# Fitting a helical minibinder to an Hpt domain

The surface this binder covers is mostly helical, with exposed hydrophobic side chains among threonines and charged residues, and an acidic loop at one edge. It belongs to an Hpt domain-containing protein from Ekhidna. Every structure and outcome here is a computer prediction, and nothing has been measured.

Target sequence: MEKIDFTYLEVLSEDDDEFKNEFIATFEETYLSLVKKMREELEAGDMENLSKSAHQLKPSAKMIHLRCGDTLEELQYDPNKATKEIIEDINAQCEDALKQLKDWQAK

Starting binder, 74 residues: SKEEAIEAVTNTINTLYDILDEALGELQEVIKIEKELGYSTPELKKRKKEVKKTMKEAIKLLLENFFKKKKLEQ

The predicted pose of the binder on its target:
Amino acid sequence: MEKIDFTYLEVLSEDDDEFKNEFIATFEETYLSLVKKMREELEAGDMENLSKSAHQLKPSAKMIHLRCGDTLEELQYDPNKATKEIIEDINAQCEDALKQLKDWQAK
Amino acid sequence: SKEEAIEAVTNTINTLYDILDEALGELQEVIKIEKELGYSTPELKKRKKEVKKTMKEAIKLLLENFFKKKKLEQ
């Protein structure tokens, strides 16, 4: 849907094809793990750990300029704002970004 | 124990995310300064080179530690 920004990734992947594979694999593992954790933390009311999980996902989202990077920063500092709808929107943005990253990898 | 090993790897992964967050902040700062100046400087180029090295190493270690964690969880 929304086109991600490859500026940082192109700088980082310059003359390093292995980096593309490593970033994409790491991005996938990161968002799947941390979204799962945030879902569980929200349901448990564990706002302290939800804040930590949002903090940990934030760099991956910001590196490709996802809108959810700002959302994750908000949750880091105010985790009581978290809702199931917000977390699922973060997941949808990351899922779509992964598809775009894989297309970029194929080029 | 297996559980202690998984926890240690998980802590390493969490530390690497913090390193990535800090390094991304530095990359953003350097790019911002270059945009405001309209050109780069030798110091800014050095900072950019150092942060790229840090980010590439952190991403490589994250992937290695995710693989290690999966193997321990089998």

The binder meets the target with two helices. Each trial mutates the best design so far, called the template, and is compared with it.

## Along helix 2

Q: Binder K56 touches target L12 and F19, hydrogen-bonds to the L12 backbone and forms a salt bridge with target D16. Does K56I improve on the template?

A: No, predicted binding is on a par. Isoleucine rests against target D16 and F19 without the polar bonds. Binder K52 gains a salt bridge to target D15, which may compensate.

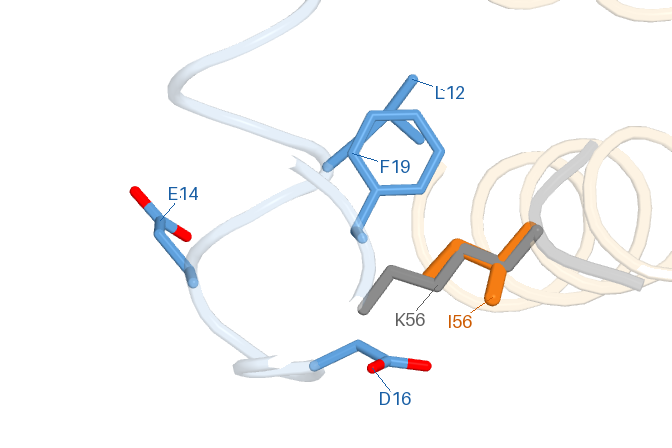
K56I near target L12, E14, D16 and F19, with the old side chain gray, the new one orange and target residues blue. Dashes in these pictures mark polar contacts in a single prediction; some don't hold up in repeat predictions, and the text doesn't count them.

Q: Binder F66 lies against target E29 and T30. Should F66R be avoided?

A: Not necessarily; it is predicted to be neutral. Arginine leaves target T30 but pairs with E29 and hydrogen-bonds to S33, apparently a fair trade for the aromatic packing.

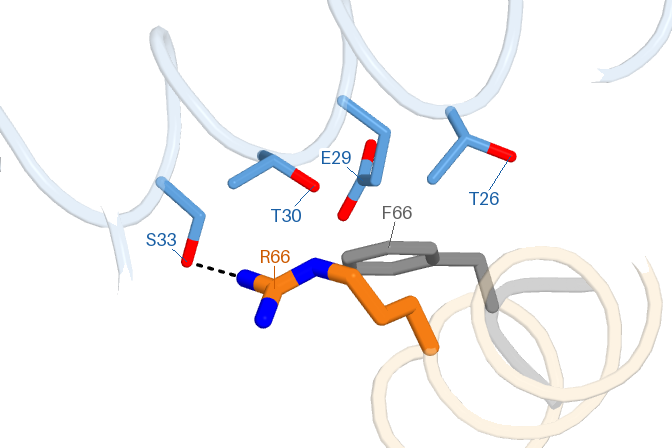
F66R beside target T26, E29, T30 and S33.

Q: Binder M55 nestles against target L12 and M63. Is M55R likely to harm binding?

A: Yes, the predicted harm is large, and the binder can no longer be placed reliably. A charged group is probably costly between these hydrophobic neighbours.

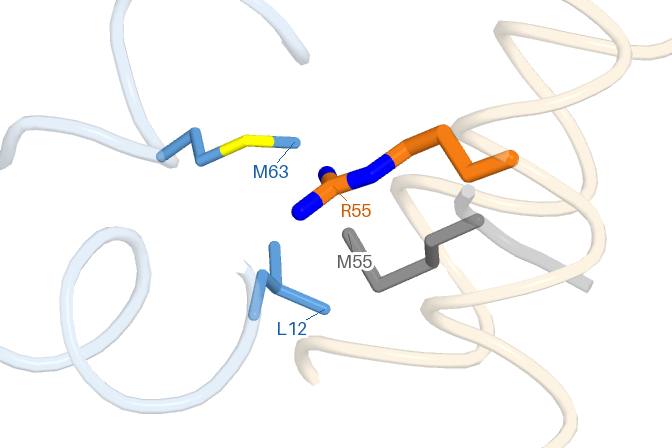
M55R laid onto the template's pose, with target L12 and M63.

## Across both helices

Q: On helix 1, binder Y17 touches target T30, L34 and Q56, with a hydrogen bond to T30, while binder L20 grazes target P59 and M63. On helix 2, I59 contacts target F19, E22, F23 and T26. Do Y17R, L20R and I59Q together weaken binding?

A: No, modelled binding looks unaffected. R17 loses target T30 and Q59 loses target T26, but R20 hydrogen-bonds to target S60. Binder M55 and F66 also reach target F19 and T26, respectively, so gains may offset losses.

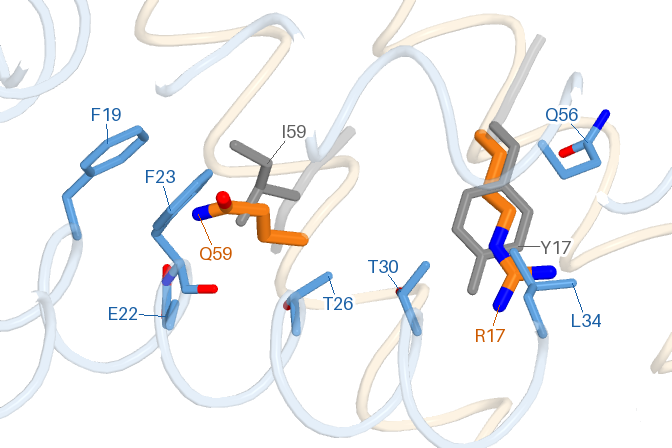
I59Q and Y17R with target F19, E22, F23, T26, T30, L34 and Q56.

Q: Binder D18, on helix 1, only brushes target H55. Does D18N improve recognition of the target?

A: No, predicted recognition is unaffected. Asparagine makes the same faint contact, suggesting that the charge matters little here.

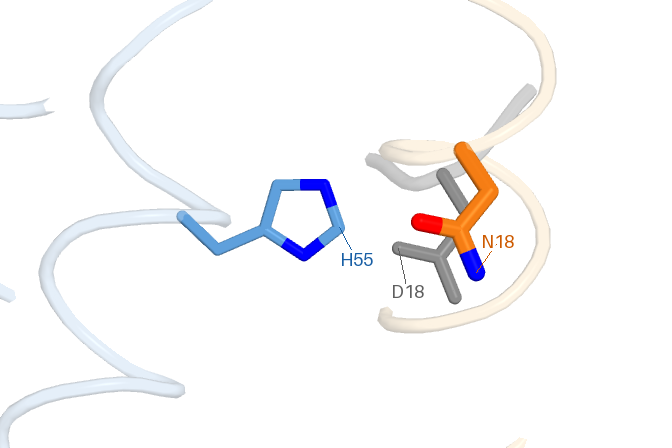
D18N next to target H55.

Q: Binder D21 hydrogen-bonds to target H55 and touches P59. Binder K52 lies against target V11 and L12, bonding to the V11 backbone and pairing with E14, and binder M55 meets target L12 and M63. Is combining D21Q, K52L and M55R affinity-enhancing, affinity-reducing or neutral?

A: Strongly affinity-reducing in the prediction, with no dependable arrangement of the complex. M55R does this alone, so the result says little about the other two mutations.

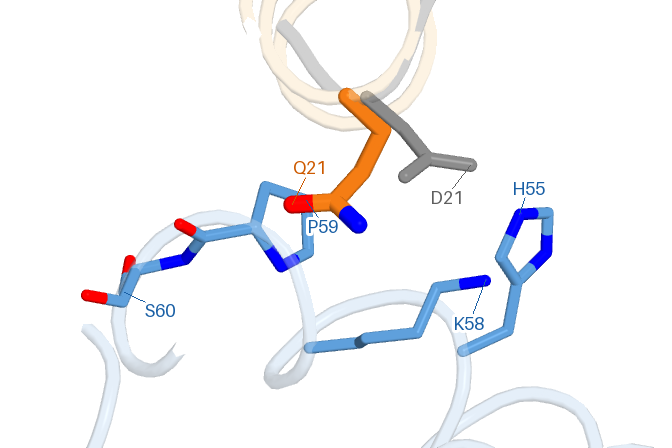
D21Q laid onto the template's pose, near target H55, K58, P59 and S60.

Q: Binder I31 touches target Y8, binder F66 covers target E29 and T30, and binder K70 pairs with that same E29. Do I31K, F66D and K70M improve on the template?

A: No, predicted binding declines sharply, and the binder's placement becomes uncertain. Putting an acid near target E29 while removing its positive partner may cause repulsion, though no mutation can be singled out.

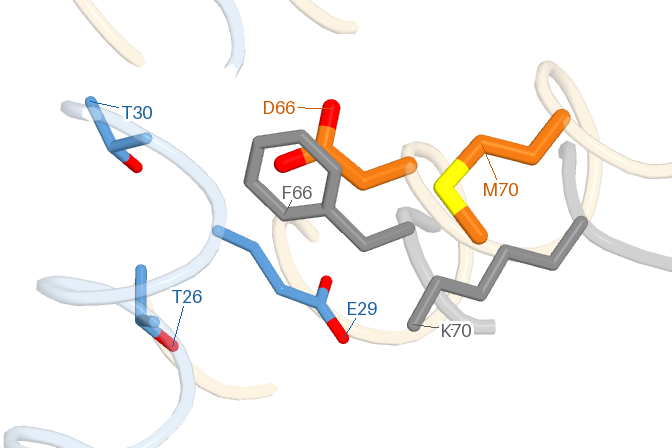
F66D and K70M with target T26, E29 and T30.

## Around target Y8, L12 and M63

Q: Binder K52, on helix 2, contacts target V11 and L12, with a hydrogen bond to the V11 backbone and a salt bridge to E14. Should K52A be avoided?

A: No, it greatly boosts predicted binding, and this variant replaces the starting design as the template. Alanine gives up both polar bonds and scarcely reaches target L12, so the contacts do not explain the gain. Perhaps it relieves crowding, stabilizes the helix or avoids partly burying a charge.

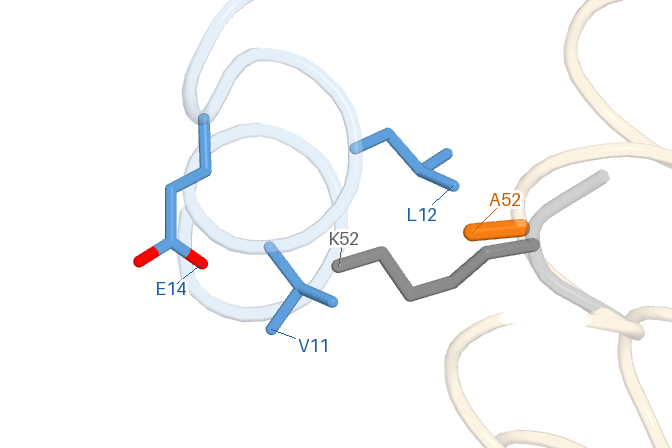
K52A beside target V11, L12 and E14.

Q: On helix 1, binder N14 hydrogen-bonds to target Q56, binder L24 touches target Y8, P59, K62 and M63, and binder L27 meets target Y8. Are N14K, L24I and L27F together likely to be harmful?

A: No, they are predicted to be beneficial, and all three enter the template. F27 spans target Y8 and V11, while I24 loses Y8 and K14 only skims target Q56. Binder D21 gains a salt bridge to target K62, and binder M55 loses target L12. The larger ring may cover the hydrophobic surface better, but its effect is not isolated.

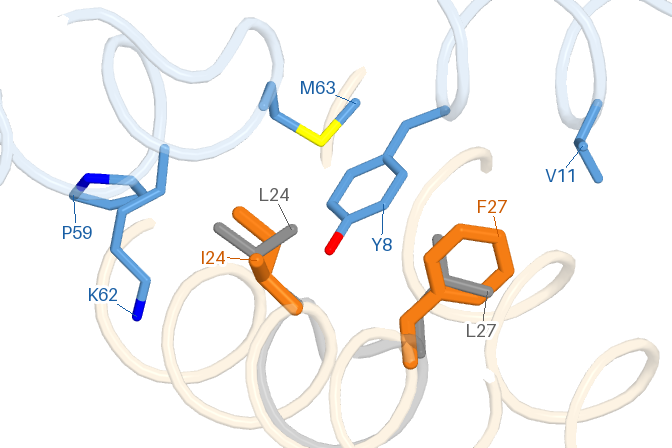
L24I and L27F with target Y8, V11, P59, K62 and M63.

Q: Binder M55 now rests on target M63 alone. Does M55W weaken binding?

A: Yes, in the model it does. Tryptophan reaches target L12, F19, F23 and M63, but binder D21 loses target P59 and K62, and binder I24 trades target K62 for Y8. The bulky ring may push helix 1 out of position.

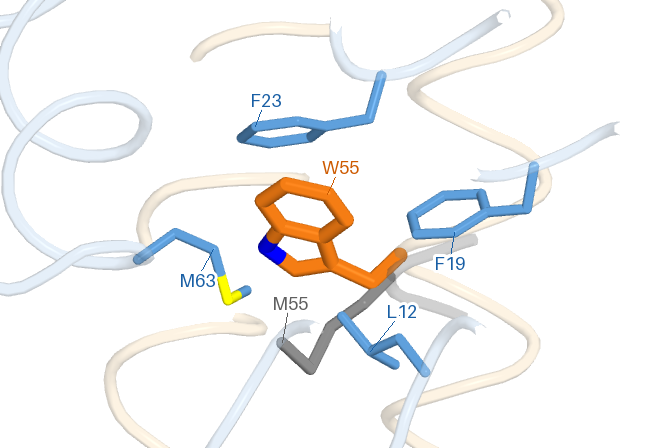
M55W among target L12, F19, F23 and M63.

Q: Binder I31, on helix 1, leans on target Y8. Does I31Y improve recognition?

A: No, computed recognition is about the same. Tyrosine keeps that contact, which may be all this position needs, although binder D21 and I24 lose touch with target K62.

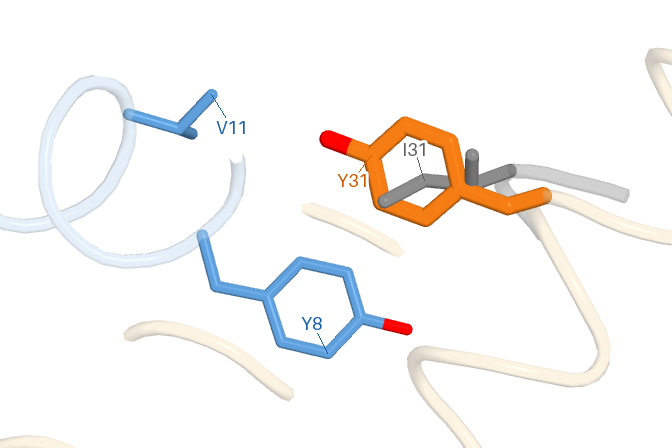
I31Y near target Y8 and V11.

Q: Binder I24 contacts target P59, K62 and M63. Is I24L, a return to the starting residue, affinity-enhancing, affinity-reducing or neutral?

A: It is predicted to be affinity-enhancing, and it joins the template. Leucine regains target Y8 and binder L20 settles against target M63, although binder D21 loses its salt bridge to target K62. The two side chains are the same size, so leucine's branching, farther from the backbone, probably fits better.

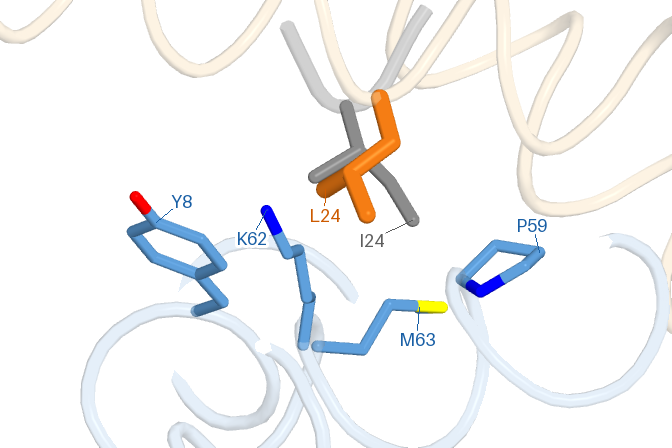
I24L among target Y8, P59, K62 and M63.

## Target T26 and the polar edges

Q: Binder K14 grazes target Q56, binder K60 touches target E22, and binder K70 pairs with target E29. Do K14S, K60I and K70Y improve on the template?

A: No, predicted binding is comparable. S14 hydrogen-bonds to target Q56, I60 stays on target E22, and Y70 finds no lasting partner. Contacts elsewhere are both gained and lost, and may cancel out.

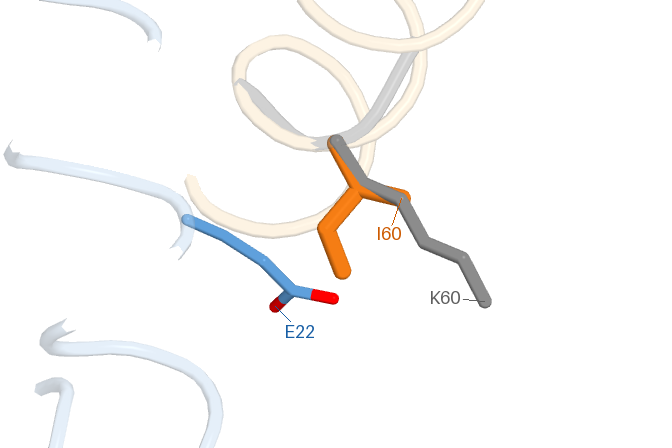
K60I beside target E22.

Q: Binder L62, on helix 2, sits against target T26. Should L62Y be avoided?

A: Yes, predicted binding drops steeply. Tyrosine keeps target T26 and hydrogen-bonds to T30. However, binder I59 loses its backbone hydrogen bond to target T26, binder K70 its salt bridge, and binder L20 its contact with target M63. The ring may be too large for the space.

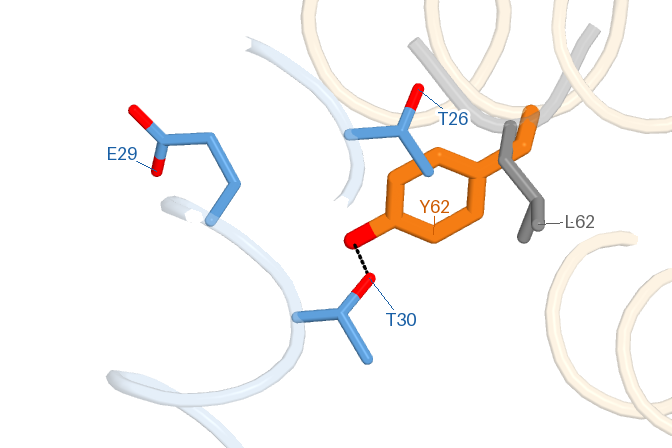
L62Y with target T26, E29 and T30.

Q: Is L62F, replacing the same leucine against target T26, likely to be harmful?

A: Yes, it is expected to be very harmful. Phenylalanine touches target T26 and T30, and binder Q28 gains a hydrogen bond to target Y8. But binder Y17 loses its bond to target T30, and binder L20 again leaves target M63. Both rings fare badly, which points to bulk or shape rather than tyrosine's hydroxyl.

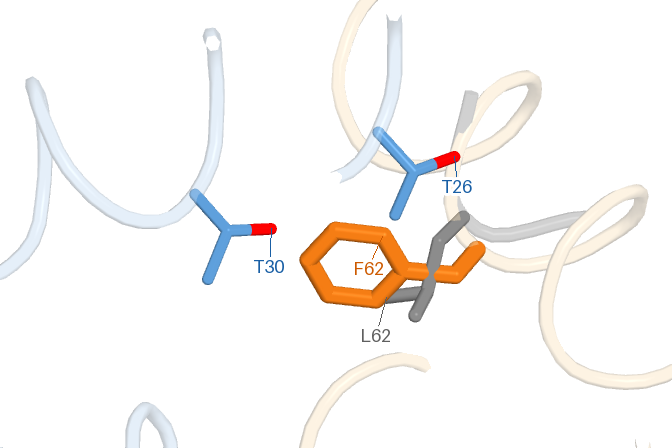
L62F with target T26 and T30.

Q: Binder K56 engages target L12, D16 and F19, while binder K60 and K70 meet target E22 and E29, respectively. Do K56V, K60L and K70R weaken binding?

A: Yes, they weaken modelled binding. V56 still touches target L12 and F19 but loses the hydrogen bond and salt bridge. L60 hardly reaches target E22, while R70 keeps the pairing with target E29. Several small losses may add up, but the cause is unclear, since K56I is neutral on the starting design.

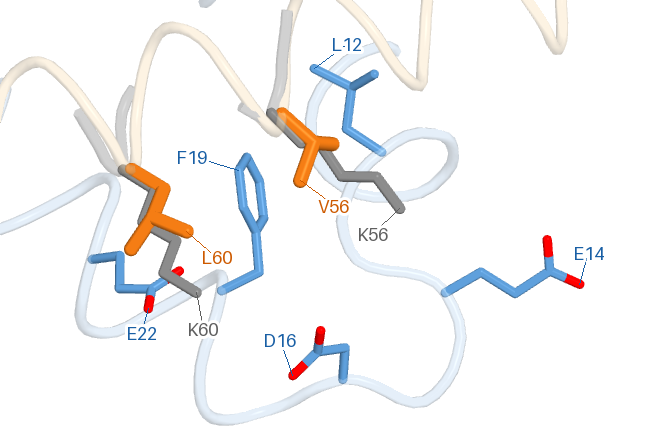
K56V and K60L with target L12, E14, D16, F19 and E22.

Q: Binder K14 makes only glancing contact with target Q56. Does K14V improve recognition?

A: No, predicted recognition is unchanged. Valine's contact is just as faint, suggesting that this position contributes little.

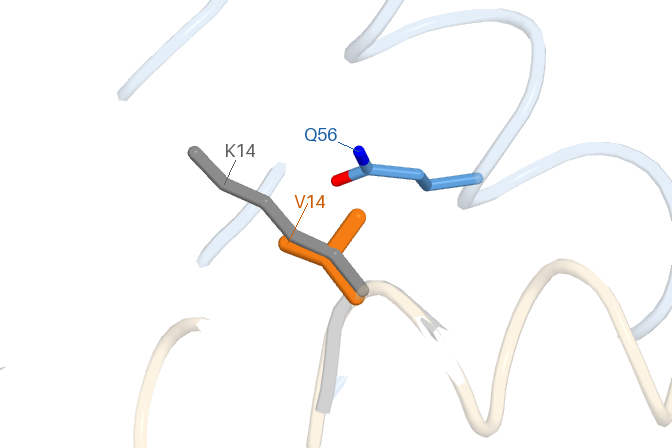
K14V next to target Q56.

## What this target wants from a binder

The best design carries N14K, L27F and K52A, and is predicted to bind far better than the start.

Its sequence: SKEEAIEAVTNTIKTLYDILDEALGEFQEVIKIEKELGYSTPELKKRKKEVAKTMKEAIKLLLENFFKKKKLEQ

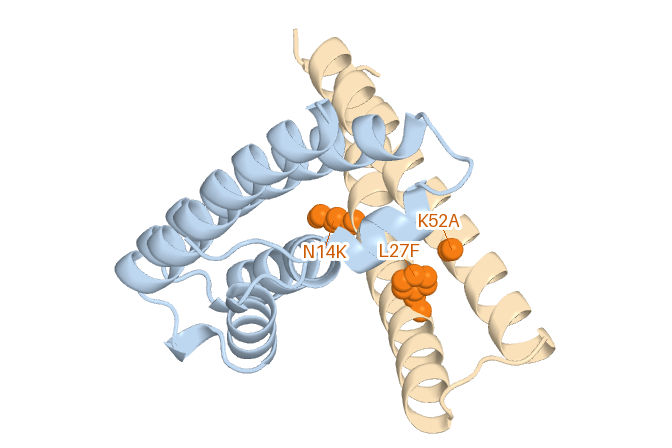
The whole final complex, with the target pale blue, the binder pale orange and side chains that differ from the start as orange spheres.

The predictions favor a hydrophobic centre with closely matched shapes. On binder helix 1, that means leucine over isoleucine at 24, against target Y8, P59, K62 and M63. Phenylalanine at 27 covers target Y8, V11 and L12, though its benefit is seen only in combination, and position 31 accepts isoleucine or tyrosine. On helix 2, they favor a small alanine at 52, a flexible methionine at 55 and leucine at 62, with binder I59 lying across target F19, E22, F23 and T26.

Around this centre, binder Y17, D18, D21, K56 and K70 make polar bonds to target T30, H55, K58, D16 and E29, respectively. The edges look more tolerant, since binder positions 14, 18, 56 and 66 each accept a single mutation, although some combined changes there are costly.

The predictions argue against arginine or tryptophan at binder position 55 and aromatic rings at 62. Fit appears to matter more than added contact: those larger rings touch more of the target yet lower predicted binding, while the largest gain comes from trimming a lysine to alanine.